Our target was a Hedgehog/Intein (Hint) domain-containing protein from Rhodobacterales, and the binder was a minibinder of 68 residues. The chemical problem was a mixed surface. One target helix offered a broad aromatic ring, a small nonpolar patch and positive charge; next to it, a second helix ran into a loop carrying negative charge. A binder had to cover the greasy part without leaving the polar and charged groups unanswered. Everything that follows, the structures as well as the verdicts on each change, was computed; nothing was measured, so whether any of these designs truly binds is unknown.

The target sequence was: MTIHAKVTAANSTAGLDHGLAIGTPVLSSEGMMPVEYLHPGDRIITRQGARKLIAIELTVVQNARVVRIAHGVLGKDRPAEDMIVTPDQPILIRDWRAKAMTGAEVALIAAAYLVDGEYIRAEVVPELRLYSLRFEEDVVIYAGDLELFCTTAPVAA

The starting binder was: SKVKEVKSLILGMKATDYDKEALVFIFNQVVVSVRNGEEVDLDKVAEMASNFDVDVDEFLDIVKIYLN

Structure prediction before any mutation:
């Protein structure tokens, strides 16, 4: 059973398990909750139904490489506000970007591959607080009104 | 700007707004690659564009305006 969240300092998001920036709203059985308020045992709404959060780990990254996704670029109010993700965060894409990148109508695409220099931009931020969520199986959660992939793979610390 | 000129040409192509948004995205990725000092793979650009109902040769000609 998962225990209390860990705090890890790092200079890069490379090798991190698809964390969510502090303040990112996550859809839970209790409604939209900022990610930092989640606890092991909480039920998170996923594409596969409600799933129990097994672990949550905090990593603080200095001079972090991130991808900023502009308000509404991936659909009406998706995201509802500008949103920061890690470059390797897979996002479920349901628009022409999936078709352009993969030929398929729907695809999981890491945020770095969506960078277009205008609406989806690579940036460096001075400090990034990342909350890594772990479940018993790989799931797609709803965060910032986007569909984000969360893997069961171990988080590199 | 050269980027704005090329985008105007893309938006002037005979295609749906949906398909033109995709072409602008593909072109924006070309712009990012150039600014990062990366080589542009025009075969890959053509492959991405071919997923849409557009004149791929016309699009490639437009992209080449930006490249030279």
């Amino acid at each position: 059973m998962t225990i209390h969240a860990k705090v890890t300092a790092a200079n890069s998001t490379a090798g991190l398990d698809h964390g969510l920036a502090i303040g990112t709203p996550v859809l839970s059985s209790e409604g939209m909750m900022p990610v930092e308020y989640l606890h092991p045992g909480d039920r998170i709404i996923t594409r596969q139904g409600a799933r129990k959060l097994i672990a949550i780990e905090l990593t603080v990254v200095q001079n972090a490489r991130v991808v900023r996704i502009a308000h509404g670029v991936l659909g009406k109010d998706r995201p509802a506000e500008d949103m920061i993700v890690t470059p390797d965060q897979p996002i479920l894409i349901r628009d022409w970007r999936a078709k352009a990148m993969t030929g398929a109508e729907v695809a999981l695409i890491a945020a770095a591959y969506l960078v277009d220099g205008e609406y989806i931009r690579a940036e460096v931020v001075p400090e990034l607080r990342l909350y890594s969520l772990r479940f018993e199986e790989d799931v797609v959660i709803y965060a910032g009104d986007l569909e984000l992939f969360c893997t069961t793979a171990p988080v590199a610390a | 700007s050269k980027v704005k000129e090329v985008k105007s040409l893309i938006l002037g192509m005979k295609a749906t707004d949906y398909d033109k948004e995709a072409l602008v995205f593909i072109f924006n990725q070309v712009v990012v690659s150039v600014r990062n000092g990366e080589e542009v793979d025009l075969d890959k650009v053509a492959e991405m564009a071919s997923n849409f109902d557009v004149d791929v040769d016309e699009f490639l000609d437009i992209v080449k305006i930006y490249l030279n």

On the target, the first helix presented W96, R97, K99, A100 and M101. The second presented A112, Y113 and L114, and the loop after it held V115, D116, G117 and E118. The starting binder met this surface mostly with its helix 2. There F25 sat at the center, against W96, R97, A100, M101 and D116, with Y18, E21 and A22 around W96. Further along, N28 and V32 touched D116, and the side chain of Q29 hydrogen-bonded to the backbone of Y113 and V115. K7 on helix 1 formed a salt bridge with E118. M48 and N51 on helix 3, and F52 in the loop after it, covered A100 and K99. This was our first working design.

## Trial 1: Q29R

The first swap replaced glutamine with arginine at binder position 29, on helix 2. It was predicted to be neutral, and the working design stayed as it was. Q29 had hydrogen-bonded to the backbone of target Y113 and V115. R29 kept the bond to Y113, lost the one to V115 and lay against M101 instead. One contact seems to have paid for the other.

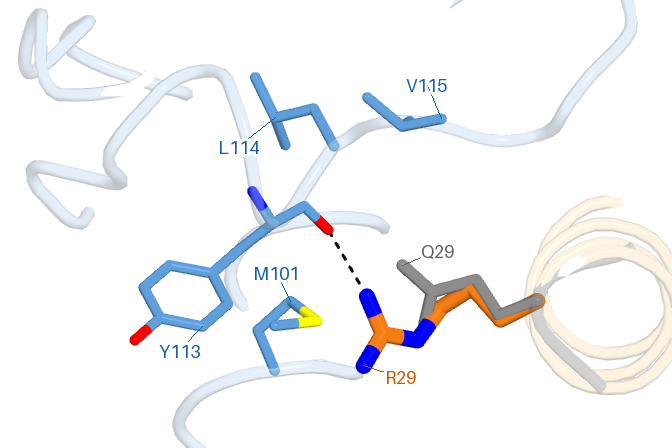
Q29R, with the old side chain in gray, the new one in orange and target residues M101, Y113, L114 and V115 in blue. The close-ups each come from a single predicted structure, whose polar contacts are dashed; the discussion ignores those that don't recur across predictions.

## Trial 2: N28R

Next came arginine for asparagine at position 28, one residue earlier on helix 2. This variant was more likely to bind, by the model, and it became the working design. N28 had only touched target D116. R28 touched both D116 and E118 and formed a salt bridge with E118, while K7 lost its own bridge to that residue. A positive side chain plausibly suits this acidic loop. Binder I26 also gained contact with A100.

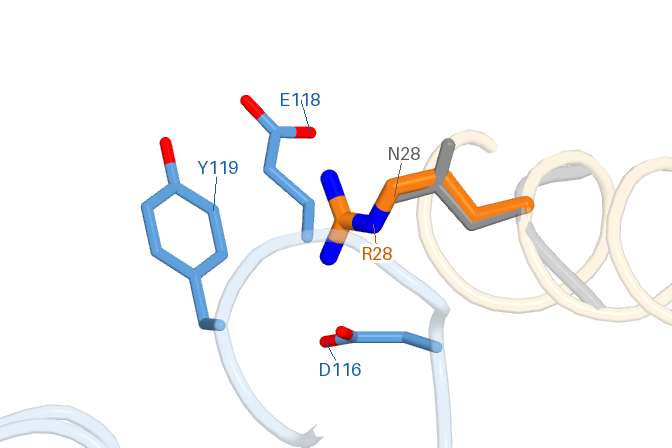
N28R beside target residues D116, E118 and Y119.

## Trial 3: M48I

On helix 3, isoleucine replaced methionine at position 48. The swap was expected to hurt badly, so we kept the working design. M48 had rested on target A100; with I48 the model no longer settled on a trustworthy placement for the binder. Both residues are nonpolar, so polarity cannot be the reason. The stiffer, branched shape of isoleucine may fit poorly here.

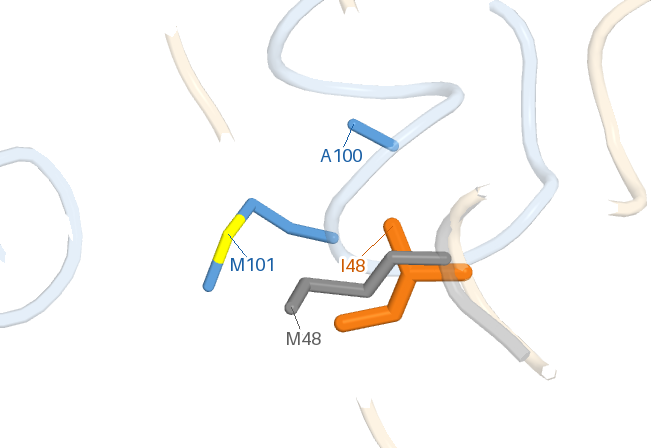
M48I, laid onto the earlier design's pose, near target residues A100 and M101.

## Trial 4: Q29R

The swap from trial 1 came back, now in a design that carried R28. Its predicted effect was again neutral, and the working design did not change. As before, R29 traded the bond to the V115 backbone for contact with M101 and kept its bond to the backbone of Y113. E21 also gained a hydrogen bond to W96, with no visible benefit in the prediction.

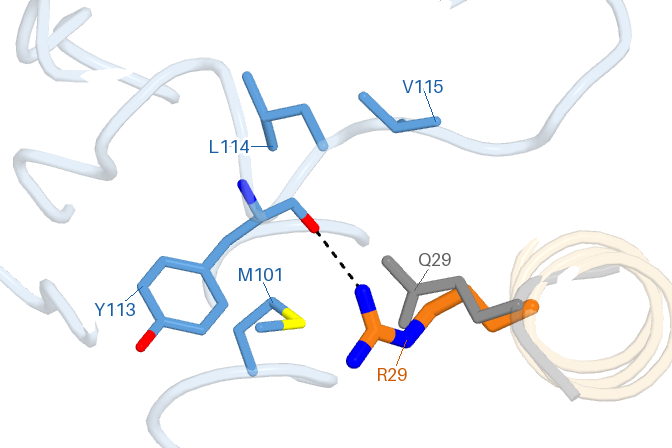
Q29R in the R28 background, with target residues M101, Y113, L114 and V115.

## Trial 5: A15G

This trial put glycine in place of alanine at position 15, in a binder loop. The model expected no real difference in affinity, and the working design was retained. Neither A15 nor G15 had a steady contact with the target, which fits the flat result.

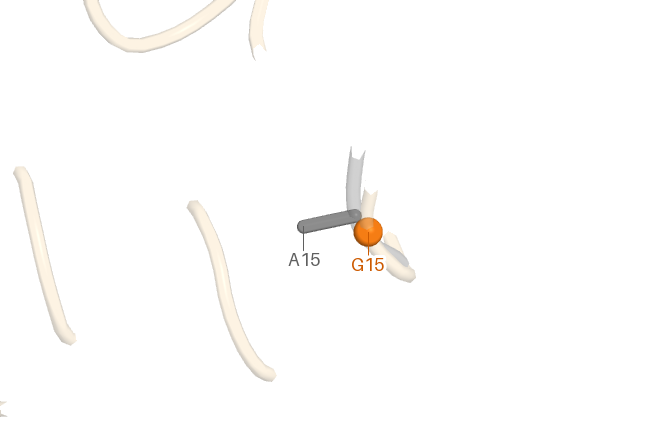
A15G in its binder loop, where no target residue is close enough to be drawn.

## Trial 6: E21D/R28I/F52W

Three swaps arrived together: aspartate for glutamate at 21, isoleucine for arginine at 28, and tryptophan for phenylalanine at 52. The combination was predicted to be strongly deleterious, and we left the working design alone. Beforehand, E21 lay against W96, R28 held its salt bridge with E118, and F52 covered W96, K99 and A100. Afterwards no reliable interface remained to read. Isoleucine cannot replace the charge of R28, which may have contributed, but the trial could not separate the three.

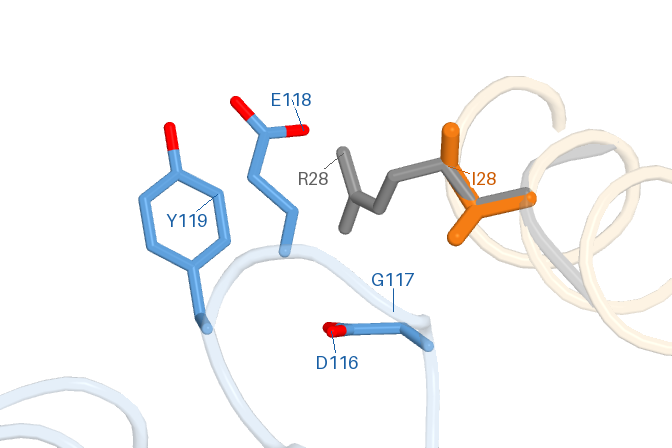
R28I, laid onto the earlier design's pose, near target residues D116, G117, E118 and Y119.

## Trial 7: E21K/R28Y/F52E

The same three positions changed again, this time to lysine at 21, tyrosine at 28 and glutamate at 52. This version was much less likely to bind, by the model, so it was not carried forward. The contacts at stake were those of trial 6, and once more the predicted pose could not be trusted. Glutamate in place of F52 gave up an aromatic surface that had covered W96 and A100, a plausible part of the harm, though the blame stays shared.

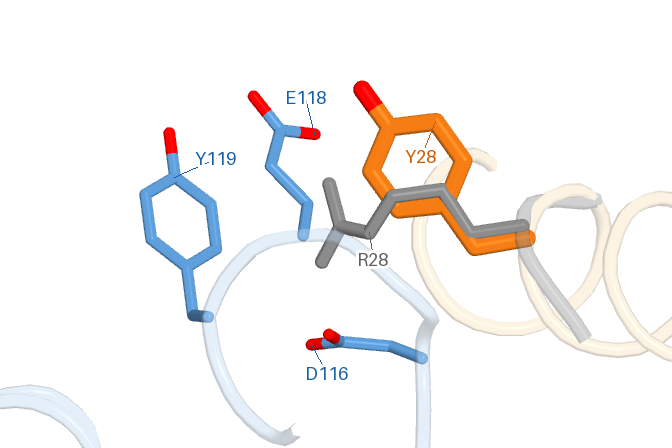
R28Y, laid onto the earlier design's pose, near target residues D116, E118 and Y119.

## Trial 8: R28Q/Q29R/M48Q

Here glutamine replaced arginine at 28, arginine replaced glutamine at 29, and glutamine replaced methionine at 48. Together they were predicted to be beneficial, and all three entered the working design. Q28 kept contact with D116 and exchanged the salt bridge to E118 for a hydrogen bond, while K7 regained its bridge to E118. R29 now hydrogen-bonded to the backbone of A112, Y113 and V115, and Q48 still rested on A100. F25 exchanged D116 for L114, and E21 gained a hydrogen bond to W96. The fuller set of polar contacts may explain the gain. Q29R had been neutral by itself, and nothing here showed which swap mattered most.

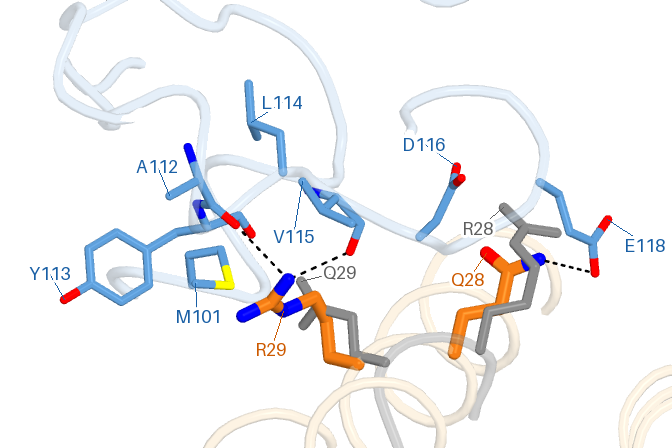
R28Q and Q29R with target residues M101, A112, Y113, L114, V115, D116 and E118.

## Trial 9: I26R

Arginine then took the place of isoleucine at position 26 on helix 2. The swap was expected to reduce affinity sharply, and the working design stood. I26 had sat against target A100; with R26 the model lost confidence in where the binder belonged. A long, charged side chain is probably a poor match for a small nonpolar neighbor.

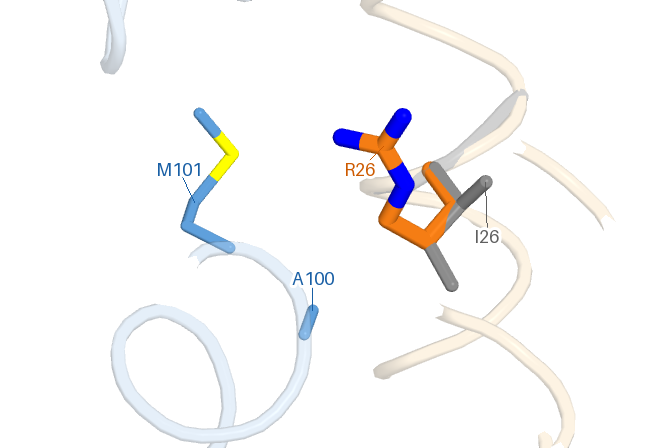
I26R, laid onto the earlier design's pose, near target residues A100 and M101.

## Trial 10: A22G

At position 22, on the stretch of helix 2 facing W96, glycine replaced alanine. The predicted effect was positive and large, and G22 was carried forward. The contacts only partly account for it. A22 had lain against W96, whereas G22 made only faint contact with W96 and A100. E21 lost its hydrogen bond to W96, and F25 lost its contact with that ring. In return, Y18 reached K99, and N51 gained contact with G103. N51 also gave up a hydrogen bond from its own backbone to K99, while its side chain gained one to the backbone of A100. Removing a methyl group may have let the helix settle differently, but that is a guess.

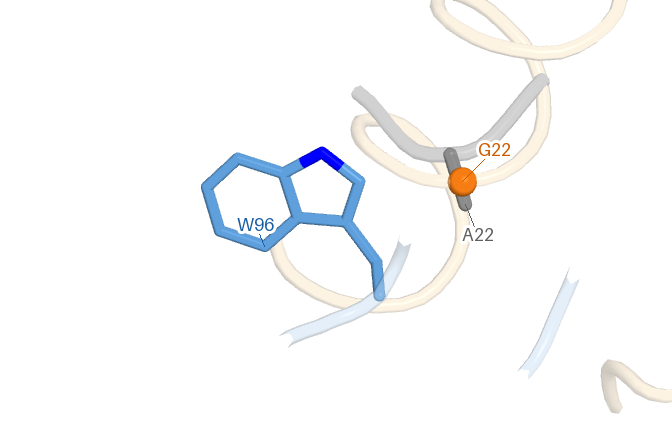
A22G beside target residue W96.

## Trial 11: V32D

Further along helix 2, aspartate replaced valine at position 32. The model predicted a strongly deleterious effect, so V32 stayed. Valine had touched target V115 and D116; the variant had no dependable pose. Aspartate would bring a negative charge toward D116, itself negative, and repulsion is a likely reason.

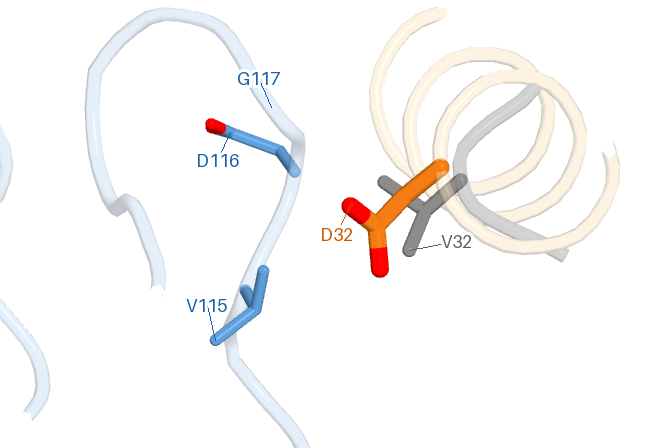
V32D near target residues V115, D116 and G117.

## Trial 12: E21L/F25D/Q28K

This trial combined leucine at 21, aspartate at 25 and lysine at 28, all on helix 2. The triple was far less likely to bind, by the model, and the working design was unchanged. E21 had lain against W96, F25 against R97, A100, M101 and L114, and Q28 against D116. None of this could be traced with confidence afterwards. Putting a charge where F25 had met nonpolar residues was probably costly, but the three swaps were not tested apart.

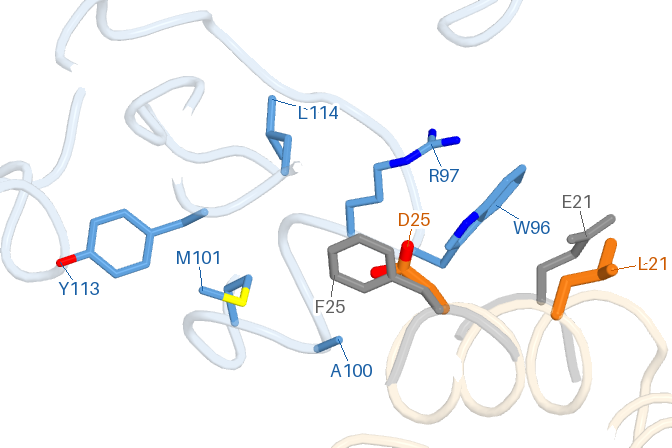
E21L and F25D, laid onto the earlier design's pose, near target residues W96, R97, A100, M101, Y113 and L114.

## Trial 13: F25Y

Position 25 changed alone this time, from phenylalanine to tyrosine. The swap was expected to hurt, though the variant kept a readable interface, and F25 remained. Y25 touched W96, R97, A100 and M101 but no longer L114. Its side chain gained a hydrogen bond to the backbone of Y113, just as R29 lost its own bond there. The added polar group may simply have displaced a contact that already worked.

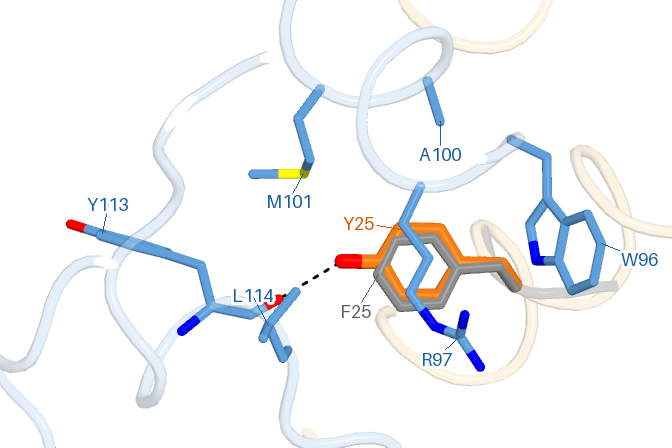
F25Y with target residues W96, R97, A100, M101, Y113 and L114.

## Trial 14: Y18M/E21I/Q48M

Methionine replaced tyrosine at 18, isoleucine replaced glutamate at 21, and methionine returned at 48. As a set they were predicted to be highly deleterious, and none was kept. Y18 had covered W96 and K99 and hydrogen-bonded to E105; E21 had touched W96, and Q48 had touched A100. The variant gave no pose worth interpreting. Methionine cannot make the hydrogen bond that Y18 made, a possible factor among three.

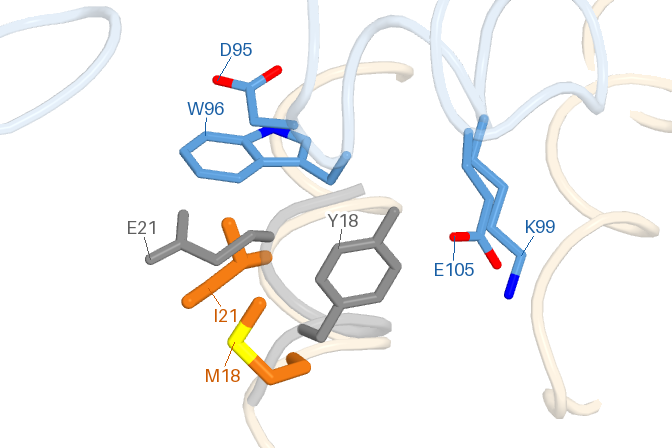
Y18M and E21I near target residues D95, W96, K99 and E105.

## Trial 15: F25Q

Glutamine now replaced phenylalanine at position 25, again as a single swap. The predicted effect was strongly negative, and the working design kept its F25. The old ring had lain against R97, A100, M101 and L114; with Q25, no credible placement was left. Glutamine is polar and has no aromatic ring, so it probably could not replace that nonpolar contact.

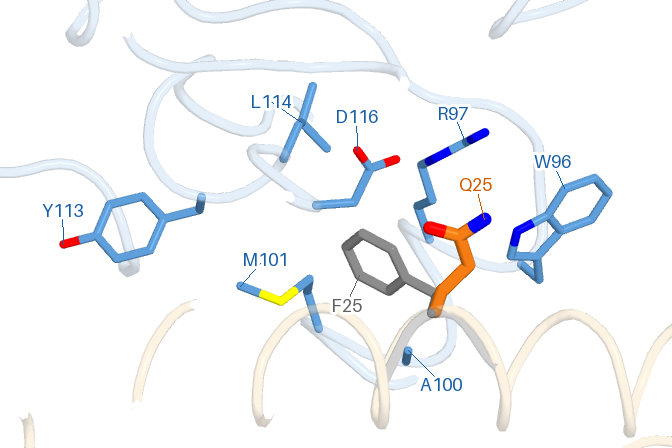
F25Q, laid onto the earlier design's pose, near target residues W96, R97, A100, M101, Y113, L114 and D116.

## Trial 16: E21D

At position 21, aspartate replaced glutamate on its own. It was predicted to be neutral, and the working design stayed put. Both side chains lay against W96 and both carry a negative charge, which fits the lack of change. In this background, at least, E21D did no harm by itself.

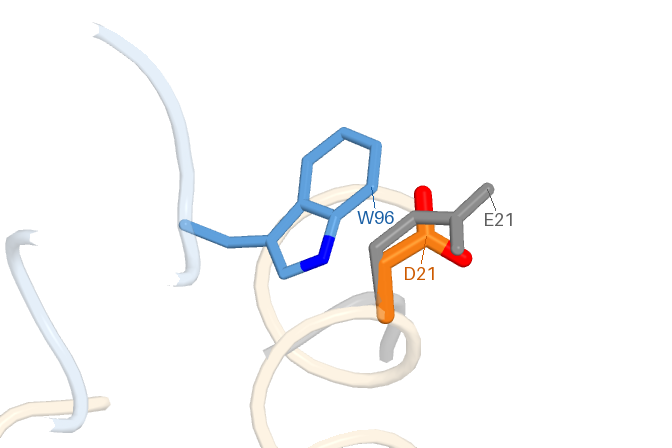
E21D beside target residue W96.

## Trial 17: R29S

Serine replaced arginine at position 29. The variant was much less likely to bind, by the model, and R29 was retained. Arginine had hydrogen-bonded to the backbone of A112, Y113 and V115 and lain against Y113. Serine kept only a faint touch on V115, probably because it is too short to reach the rest.

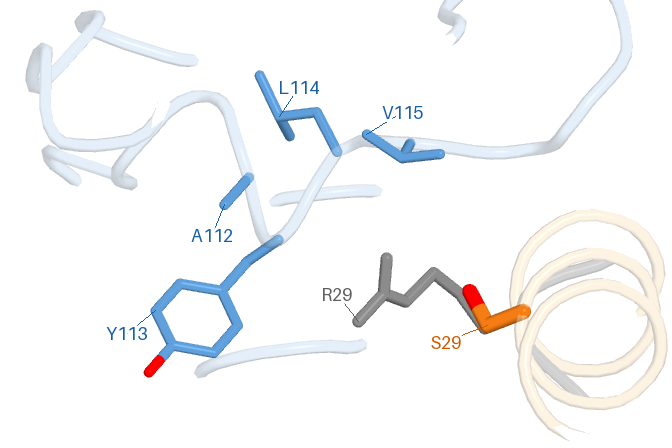
R29S with target residues A112, Y113, L114 and V115.

## Where the design ended

The best design overall was the working design set in trial 10. It differed from the start by A22G, N28Q, Q29R and M48Q, and it was far more likely to bind than the start, by the model.

The final binder was: SKVKEVKSLILGMKATDYDKEGLVFIFQRVVVSVRNGEEVDLDKVAEQASNFDVDVDEFLDIVKIYLN

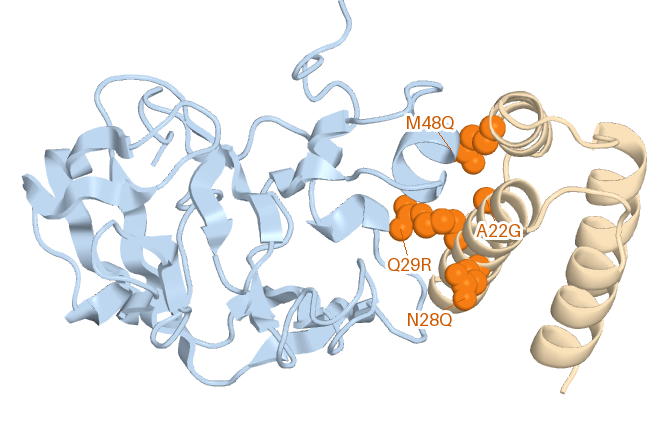
The whole final complex, with the target in pale blue, the binder in pale orange and the side chains that differ from the start as orange spheres.

## What this target wants from a binder

The predictions favor a phenylalanine at position 25, set against R97, A100, M101 and L114. Tyrosine was worse there and glutamine far worse. Around it, they favor a nonpolar I26 against A100 and V32 beside V115 and D116; arginine at 26 and aspartate at 32 both looked very harmful.

Position 29 wants a polar side chain long enough to hydrogen-bond to the backbone from A112 to V115. Glutamine and arginine both served, and serine did not. Near D116 and E118, position 28 did well with arginine and then, in company, with glutamine. Isoleucine, tyrosine and lysine there appeared only in failed combinations, so their own effects remain open. K7 adds a positive partner for E118.

Next to W96, the predictions favor glycine at 22, for reasons the contacts leave unclear. Either acid was tolerated at 21. At 48, against A100, flexible methionine and glutamine both appeared in workable designs, while isoleucine alone was damaging. Y18, N51 and F52 complete the predicted contact around W96, K99 and A100, but Y18 and F52 were changed only alongside other residues and N51 never was, so their importance is inferred rather than tested.

What to avoid, on this evidence, is polarity at the central phenylalanine, charge against A100, negative charge beside D116, and a side chain too short to reach the backbone near Y113.